# Minibinder substitutions against an AbiEi antitoxin domain protein

A phenylalanine on a target helix is the landmark of this site, with small residues beside it and arginines and a lysine farther out. The target is an AbiEi antitoxin C-terminal domain-containing protein from Anaerolineae, possibly just one domain of it.

Target sequence: METSNFPTLVSQIYQSNLDLFTTKTLRDMMGENVPQATFFSMLGRLVKGKILQRLERDKYMLMGARIHDFRIANFLYEPSYVSLEAALNFHGVLSQFPYETASMTTRKPVTKIINGRTYRYVRIKTTLFWGYETIQRFLIAQPEKALLDLLYLKSKGLARIHIDELDLSKLDKVRFASYSKKFPPIKGTDIL

Starting 90-residue minibinder: NSDEDIEGRKDLSISYKKLLKLLKENDFEIEKIIDGDGVALFVAENGKYALYVMVLDAENEDEEAEVFIFRFKNEAAAKKFAQEQKKGFE

Structure prediction before any mutation:
Amino acid sequence: METSNFPTLVSQIYQSNLDLFTTKTLRDMMGENVPQATFFSMLGRLVKGKILQRLERDKYMLMGARIHDFRIANFLYEPSYVSLEAALNFHGVLSQFPYETASMTTRKPVTKIINGRTYRYVRIKTTLFWGYETIQRFLIAQPEKALLDLLYLKSKGLARIHIDELDLSKLDKVRFASYSKKFPPIKGTDIL
Amino acid sequence: NSDEDIEGRKDLSISYKKLLKLLKENDFEIEKIIDGDGVALFVAENGKYALYVMVLDAENEDEEAEVFIFRFKNEAAAKKFAQEQKKGFE
């Protein structure tokens, strides 16, 4: 029995410089020679011992890590990018801070509540799954795409927009027009 | 060598309360090894099956937990394994 492998796993977790782990990542750190029951017992030890916090099935966070909410959003449900009001607030287009982090995904819609925070995932067609970039190690829609995602949802009766709450000076009008052509016709894109 | 004693594995997403009910309905006797801080670990046996069971998110009994079940070839093997793992939780 290799019950003494636990210190090695703990050392590898801290040496990895990772804050977010899947079960597979943790298993790969241990190597193939560790029996499955022993590995899962060690996983239980990591959680009970407060080295890791379980976010949901197969997803763990280093206890005490200070991780940007949008990195967590990306990790919880792949593929996804932060969009809508959360992205608009990040880019300064919307001044009010939203309660939830909303992301677009090509998978079925879901809402997750993790550590008292709401992560909402809204389905968008694969042909519209673009217009995001990596900022501060998370995927987030460019401001023009975040607004178009929101307008698209509004056109389907799935969102409301208060235009007078938006600082449209933060948007590139040429980019917005270019991006809007890649959507099905959307009412209300003439606000720019 | 603990792999030689293991005959099967099953993962479930089920509430801890429902898991315990199902085990008792199937005549399993349960010996708790660890229970606290969101983790439960126990041995369950009923004369036909000997199981080593670990549950994550066990504190909220009404919400689904993640359950890992390992079937051992006999009760003695399961209990020996559980006692070895208990030392790591101490």
């Amino acid at each position: 029995m290799e019950t003494s492998n636990f210190p090695t796993l703990v050392s590898q977790i801290y040496q990895s410089n990772l804050d977010l782990f899947t079960t597979k990542t943790l298993r790969d750190m241990m190597g193939e020679n560790v029996p499955q029951a022993t590995f899962f017992s060690m996983l239980g030890r990591l959680v009970k011992g407060k080295i890791l916090q379980r976010l949901e099935r197969d997803k763990y966070m280093l206890m005490g890590a200070r991780i940007h909410d949008f990195r967590i959003a990306n990790f919880l449900y792949e593929p996804s990018y932060v969009s809508l009001e959360a992205a608009l607030n990040f880019h300064g287009v919307l001044s009010q801070f939203p309660y939830e982090t909303a992301s677009m995904t090509t998978r079925k819609p879901v809402t997750k509540i993790i550590n008292g925070r709401t992560y909402r995932y809204v389905r968008i067609k694969t042909t519209l799954f673009w217009g995001y970039e990596t900022i501060q190690r998370f995927l987030i829609a460019q401001p023009e795409k975040a607004l178009l995602d929101l307008l698209y949802l509004k056109s389907k009766g799935l969102a409301r927009i208060h235009i007078d709450e938006l600082d449209l000076s933060k948007l590139d009008k040429v980019r917005f027009a270019s991006y809007s052509k890649k959507f099905p016709p959307i009412k209300g894109t003439d606000i720019l | 060598n603990s792999d030689e004693d293991i005959e099967g594995r099953k993962d479930l997403s089920i509430s801890y309360k429902k898991l315990l009910k199902l085990l008792k309905e199937n005549d399993f006797e349960i010996e708790k090894i660890i229970d606290g801080d969101g983790v439960a670990l126990f041995v369950a046996e009923n004369g036909k099956y000997a199981l080593y069971v670990m549950v994550l998110d066990a504190e909220n009994e009404d919400e689904e937990a993640e359950v890992f079940i390992f079937r051992f070839k006999n009760e003695a093997a399961a209990k020996k394994f559980a006692q070895e793992q208990k030392k790591g939780f101490e």

All structures and binding outcomes here are computational estimates, not measurements. Each candidate carries substitutions in the binder and is compared with the parent sequence, the best design up to that point.

## F89Y

Binder Phe89, in helix 3, rests against target Gly44, Arg45 and Lys48. With tyrosine in its place, predicted affinity falls. Tyr89 keeps those neighbors and hydrogen-bonds to the target backbone at Ser41 and Arg45, while binder Met54 loses touch with Gly44. The new bonds may not repay the cost of taking a hydroxyl out of water. Phe89 stays.

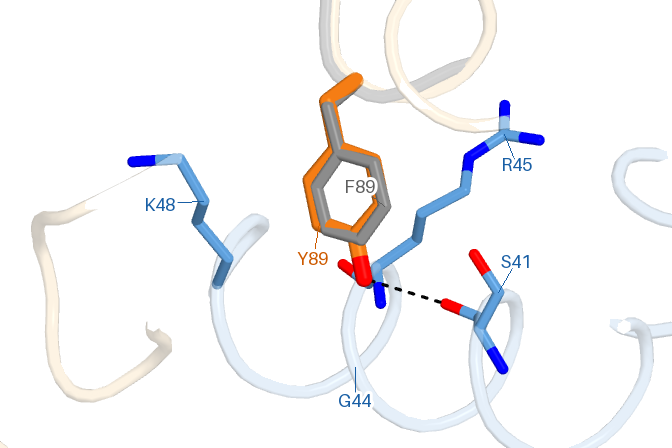
F89Y beside target Ser41, Gly44, Arg45 and Lys48, with the old side chain gray, the new one orange and target residues blue. Each close-up shows one of several predicted models, with close polar atoms joined by dashes; a bond that most other predictions lack is treated as absent in the text.

## G36D and Y52D

Binder Gly36 grazes target Lys48, and binder Tyr52 hydrogen-bonds to target Ser41. Changing both to aspartate leaves predicted affinity about level. Neither aspartate finds a lasting partner, and the binder settles differently, its Arg9 moving from target Gln36 toward Arg57. That rearrangement may offset the lost bond. Neither substitution is kept.

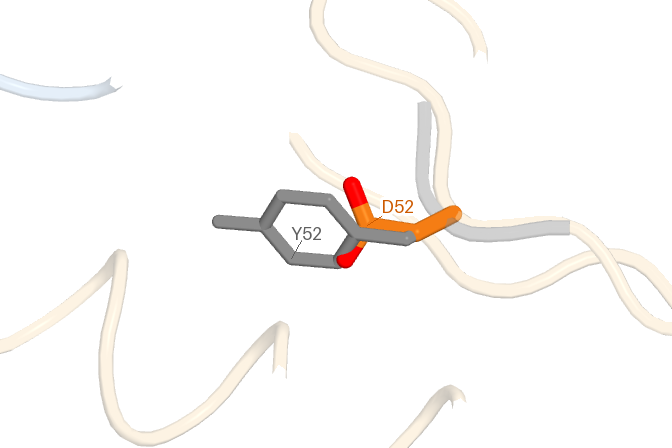
Y52D, with the old binder overlaid on the new pose and no target residue near enough to draw.

## E66R and F68M

On binder strand 4, Glu66 forms a salt bridge with target Arg54 and lies against Arg57, close to the like-charged Asp58. Binder Phe68 contacts target Phe40. This candidate ranks far worse, and its placement on the target is uncertain. Putting arginine next to the target's arginines and removing an aromatic partner for Phe40 could each be costly, but their effects cannot be separated. Both substitutions are dropped.

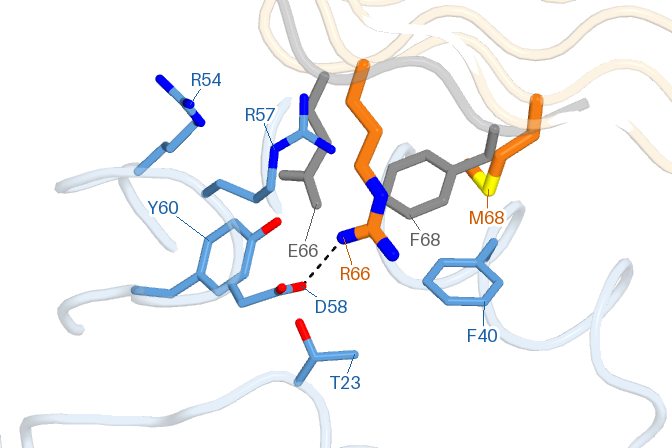
E66R and F68M with target Thr23, Phe40, Arg54, Arg57, Asp58 and Tyr60.

## E66W

Tryptophan alone replaces binder Glu66, the partner of target Arg54 and Arg57. The substitution is expected to reduce affinity sharply, and no reliable complex emerges. A bulky, neutral ring cannot form the salt bridge, which suggests that this basic patch favors a compact acid. The parent sequence stands.

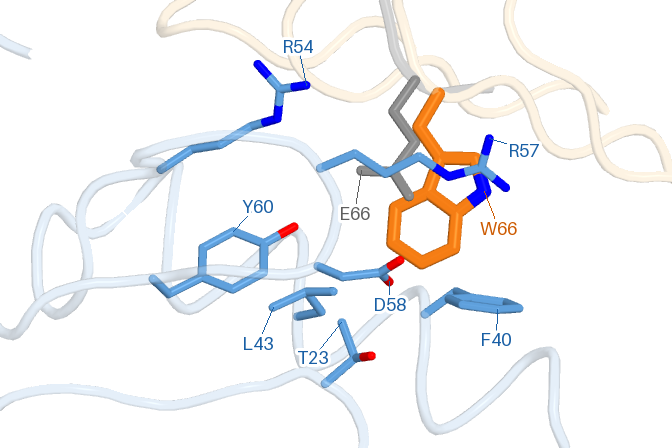
E66W among target Thr23, Phe40, Leu43, Arg54, Arg57, Asp58 and Tyr60.

## I34V

Binder Ile34, on strand 1, leans on target Lys48. Shortening it to valine makes little difference to predicted affinity. Val34 still reaches the lysine, and binder Asp37 gains a salt bridge to target Lys50. The extra carbon of isoleucine seems dispensable, but with no clear gain Ile34 remains.

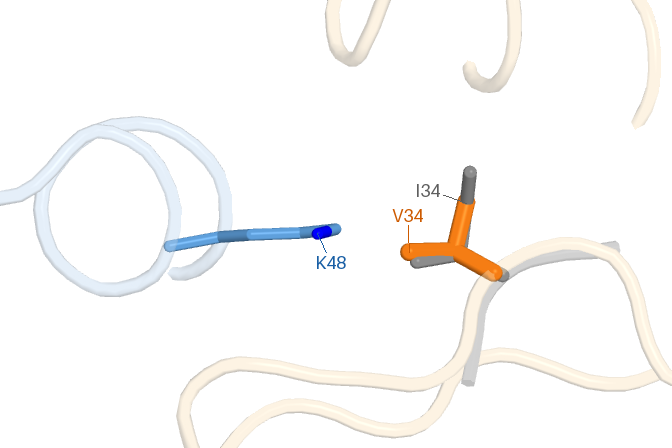
I34V next to target Lys48.

## L56K

On strand 3, binder Leu56 nestles against target Arg54 and Tyr60. The lysine candidate scores far below the parent sequence, with no dependable binding arrangement. It probably suffers from trading a nonpolar contact for a positive charge near Arg54. Leucine is retained.

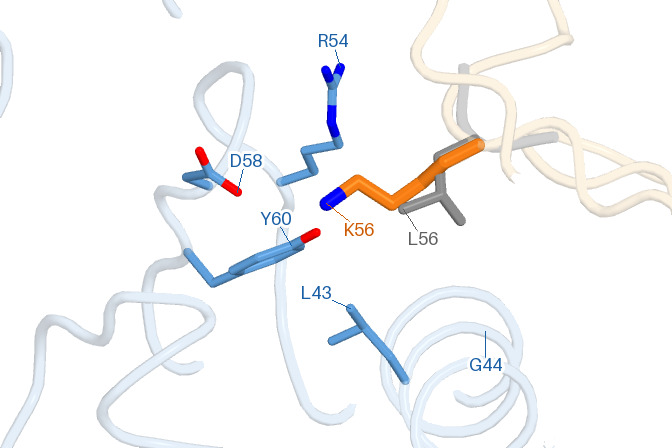
L56K, overlaid on the parent's pose, with target Leu43, Gly44, Arg54, Asp58 and Tyr60.

## R9G and E66D

Binder Arg9, in a loop, hydrogen-bonds to target Gln36 and touches Phe40, while binder Glu66 pairs with target Arg54. With glycine and aspartate at these positions, predicted affinity rises.

Gly9 gives up the arginine's contacts. Asp66 forms salt bridges with both Arg54 and Arg57 of the target, and the unfavorable approach to Asp58 disappears. The shorter acid may place its charge better, although removing a positive residue near a basic surface could also help. Neither can be credited alone, and both enter the parent sequence.

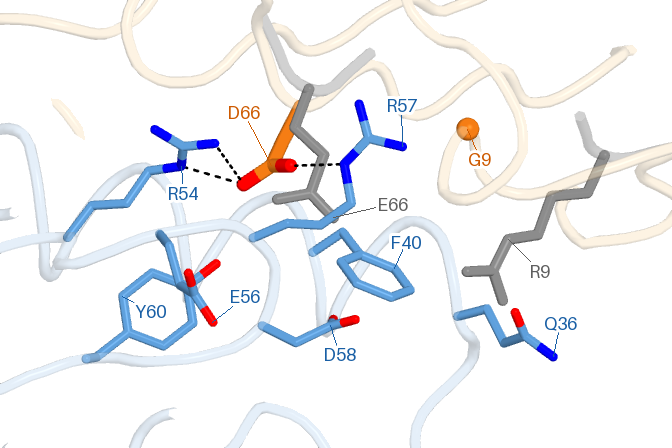
R9G and E66D with target Gln36, Phe40, Arg54, Glu56, Arg57, Asp58 and Tyr60.

## M54I and F70I

Binder Met54 covers target Phe40 and Gly44, and binder Phe70 meets target Gln36, Ala37 and Phe40. With isoleucine at both positions, the design is predicted to bind more weakly. Ile54 touches Phe40 and Ser41, while Ile70 keeps the neighbors of the old ring. A branched side chain may fill that space less well than a flat ring, though either substitution could be responsible. The pair is discarded.

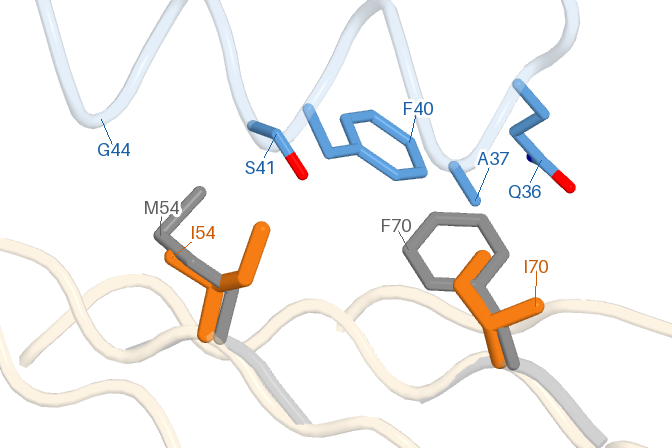
M54I and F70I facing target Gln36, Ala37, Phe40, Ser41 and Gly44.

## F70L

Leucine replaces binder Phe70, whose ring spans target Gln36, Ala37 and Phe40. The candidate ranks worse. Leu70 only brushes Ala37, and the binder repositions, so that its Tyr52 and Gln85 both let go of target Ser41. New contacts elsewhere apparently fail to compensate. As with isoleucine, the result suggests that the broad ring helps seat the binder, and Phe70 stays.

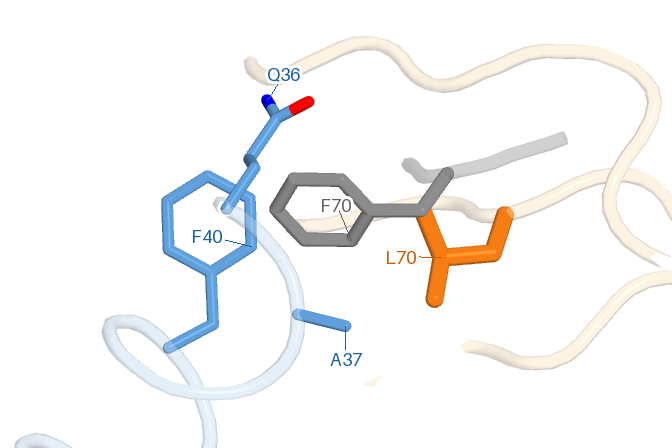
F70L near target Gln36, Ala37 and Phe40.

## M54V

Binder Met54, which lies over target Phe40 and Gly44, becomes valine. This is expected to enhance affinity. Val54 keeps only the Phe40 contact, and binder Asp37 fits less closely against target Lys48 while retaining its salt bridge.

The contacts do not explain the gain. A short, rigid side chain that suits a strand may fit here better than flexible methionine. Isoleucine also suits strands, but it is larger and was tried only alongside F70I. M54V joins the parent sequence.

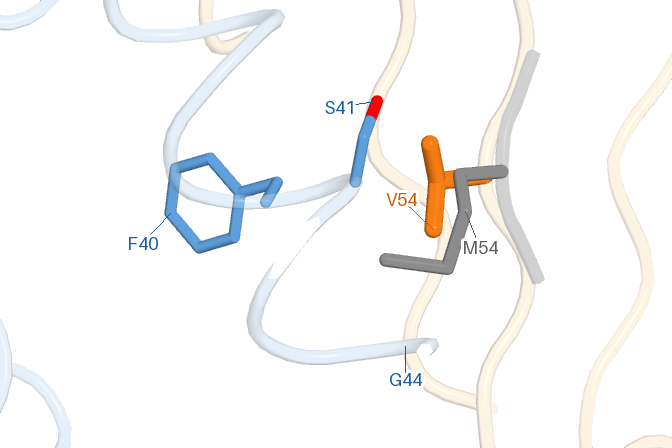
M54V opposite target Phe40, Ser41 and Gly44.

## D37T and G88D

Binder Asp37 makes a salt bridge with target Lys48, and the backbone of binder Gly88 hydrogen-bonds to target Arg45. When they become threonine and aspartate, predicted affinity falls steeply. Thr37 has no stable partner, Asp88 just skims target Thr3, and the backbone bond from binder Gly36 to Lys48 also goes. Loosening the hold on both basic residues is a plausible cause, with each substitution's share unknown. Neither is carried forward.

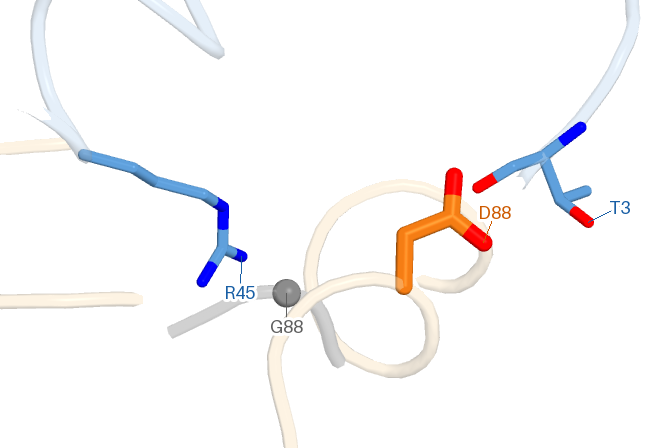
G88D with target Thr3 and Arg45.

## D57Y

In a binder loop, Asp57 lies against target Arg54 and forms a salt bridge with it. The tyrosine candidate scores above the parent sequence. Tyr57 itself hardly reaches Arg54. Elsewhere, binder Phe68 gains contact with target Leu43, and a hydrogen bond to target Arg57 passes from binder Ser13 to the backbone of Leu12. The benefit may therefore be indirect, with binder Asp66 still supplying a countercharge for Arg54. D57Y is adopted.

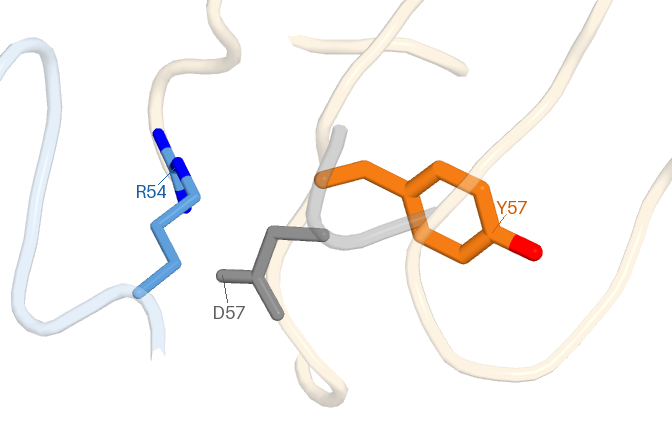
D57Y beside target Arg54.

## L56G

Binder Leu56, now in contact with target Leu43 and Tyr60, is cut back to glycine. The candidate is predicted to bind much more weakly. Gly56 makes a backbone hydrogen bond to target Arg54, but the side-chain contacts vanish and binder Phe68 loses Leu43 too. Together with the lysine result, this points to a need for nonpolar bulk. Leu56 remains.

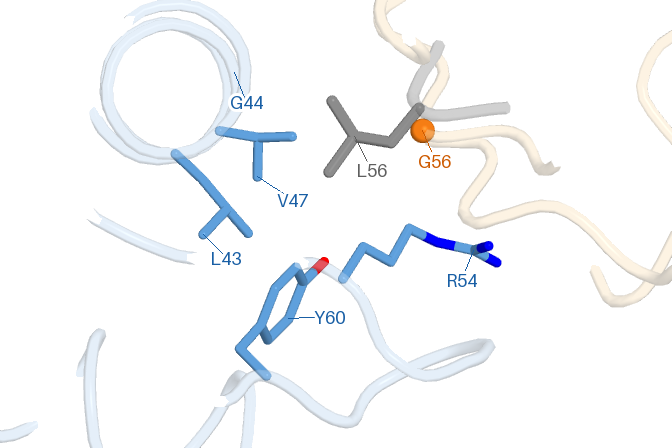
L56G with target Leu43, Gly44, Val47, Arg54 and Tyr60.

## Y52S

Serine replaces binder Tyr52, the hydrogen-bond partner of target Ser41. Predicted affinity falls a long way, and the model cannot place the binder with confidence. Serine's hydroxyl is probably too close to the backbone to span the gap. However, aspartate was tolerated here alongside G36D, in an earlier parent sequence and an altered pose, so the need for tyrosine may depend on context. Tyr52 is kept.

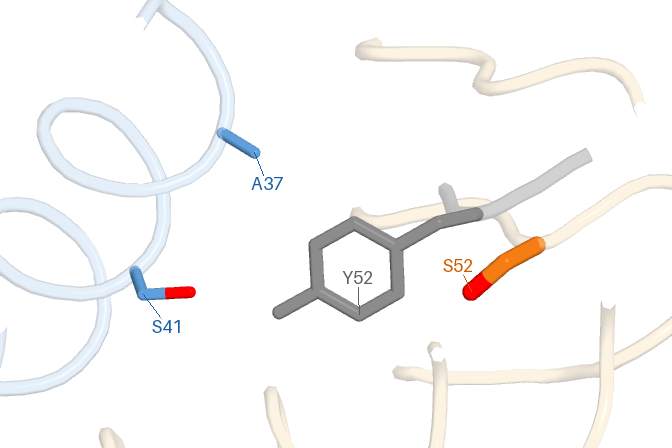
Y52S across from target Ala37 and Ser41.

## Q85L

Binder Gln85, in helix 3, sits against target Ser41. With leucine there, the design ranks far worse. Leu85 still touches Ser41 and also reaches target Met1, but the binder loses backbone hydrogen bonds from Leu12 to target Arg57, Gly36 to Lys48, and Glu64 to Arg54. A branched, nonpolar residue beside the serine may nudge the whole binder out of position. The substitution is set aside.

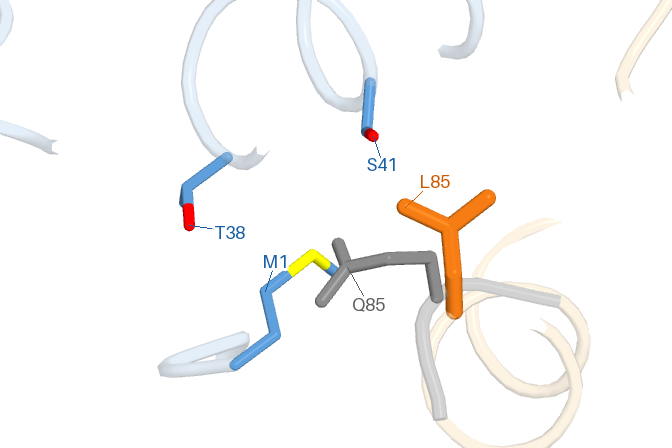
Q85L near target Met1, Thr38 and Ser41.

## E64Q and F81R

Binder Glu64 has a salt bridge to target Arg57 and a backbone hydrogen bond to Arg54, while binder Phe81 covers target Ala37. Glutamine and arginine in their places are expected to reduce affinity greatly. Gln64 keeps the backbone bond but loses the salt bridge. Arg81 makes only glancing contact with target Glu2, Ala37 and Thr38, and binder Glu84 comes near the like-charged Glu2. The lost charge pair and the lost nonpolar cover could both contribute. The parent sequence is unchanged.

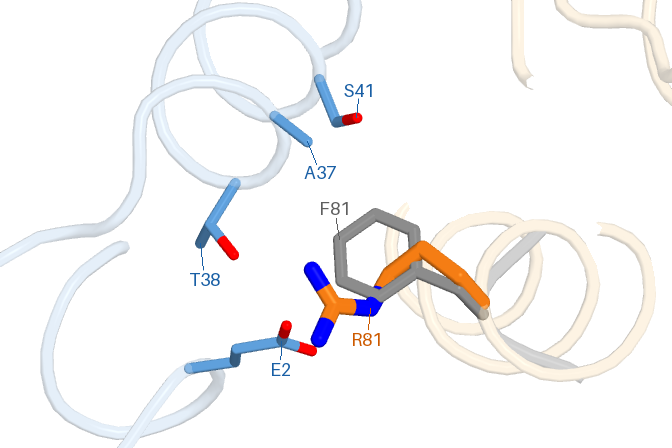
F81R with target Glu2, Ala37, Thr38 and Ser41.

## The resulting design

The best design carries R9G, M54V, D57Y and E66D. It ranks far better than the starting binder, and its interface is predicted with confidence.

Final sequence: NSDEDIEGGKDLSISYKKLLKLLKENDFEIEKIIDGDGVALFVAENGKYALYVVVLYAENEDEEADVFIFRFKNEAAAKKFAQEQKKGFE

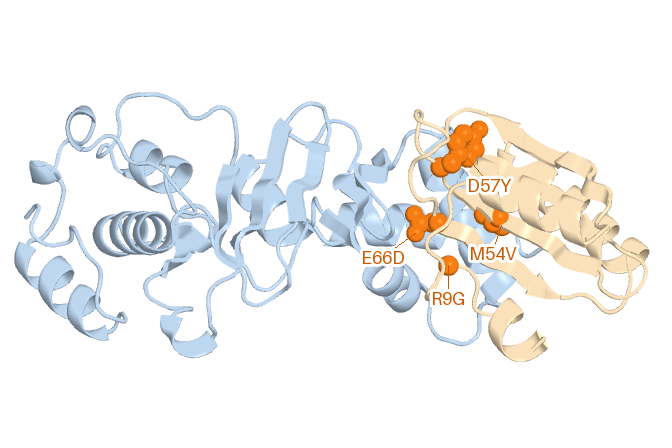
The whole final complex, with the target pale blue, the binder pale orange and the side chains that differ from the start as orange spheres.

## What this target wants from a binder

The predictions favor a nonpolar center around target Phe40, supplied by binder Val54, Phe68 and Phe70. Position 54 does well with a small side chain and position 70 with an aromatic ring. Binder Leu56 extends this surface to target Leu43 and Tyr60, Phe81 covers Ala37, and Phe89 lies over Gly44, Arg45 and Lys48. Target Ser41 is best met by binder Tyr52 and Gln85.

At the basic rim, the favored design places binder Asp66 and Glu64 by target Arg54 and Arg57, Asp37 by Lys48, and the Gly88 backbone by Arg45. Support for these comes largely from paired substitutions. Not every salt bridge appears useful, since tyrosine outranks aspartate at binder position 57.

The predictions argue against tryptophan or a positive charge at binder position 66, lysine or glycine at 56, aliphatic replacements at 70, serine at 52, leucine at 85 and an added hydroxyl at 89.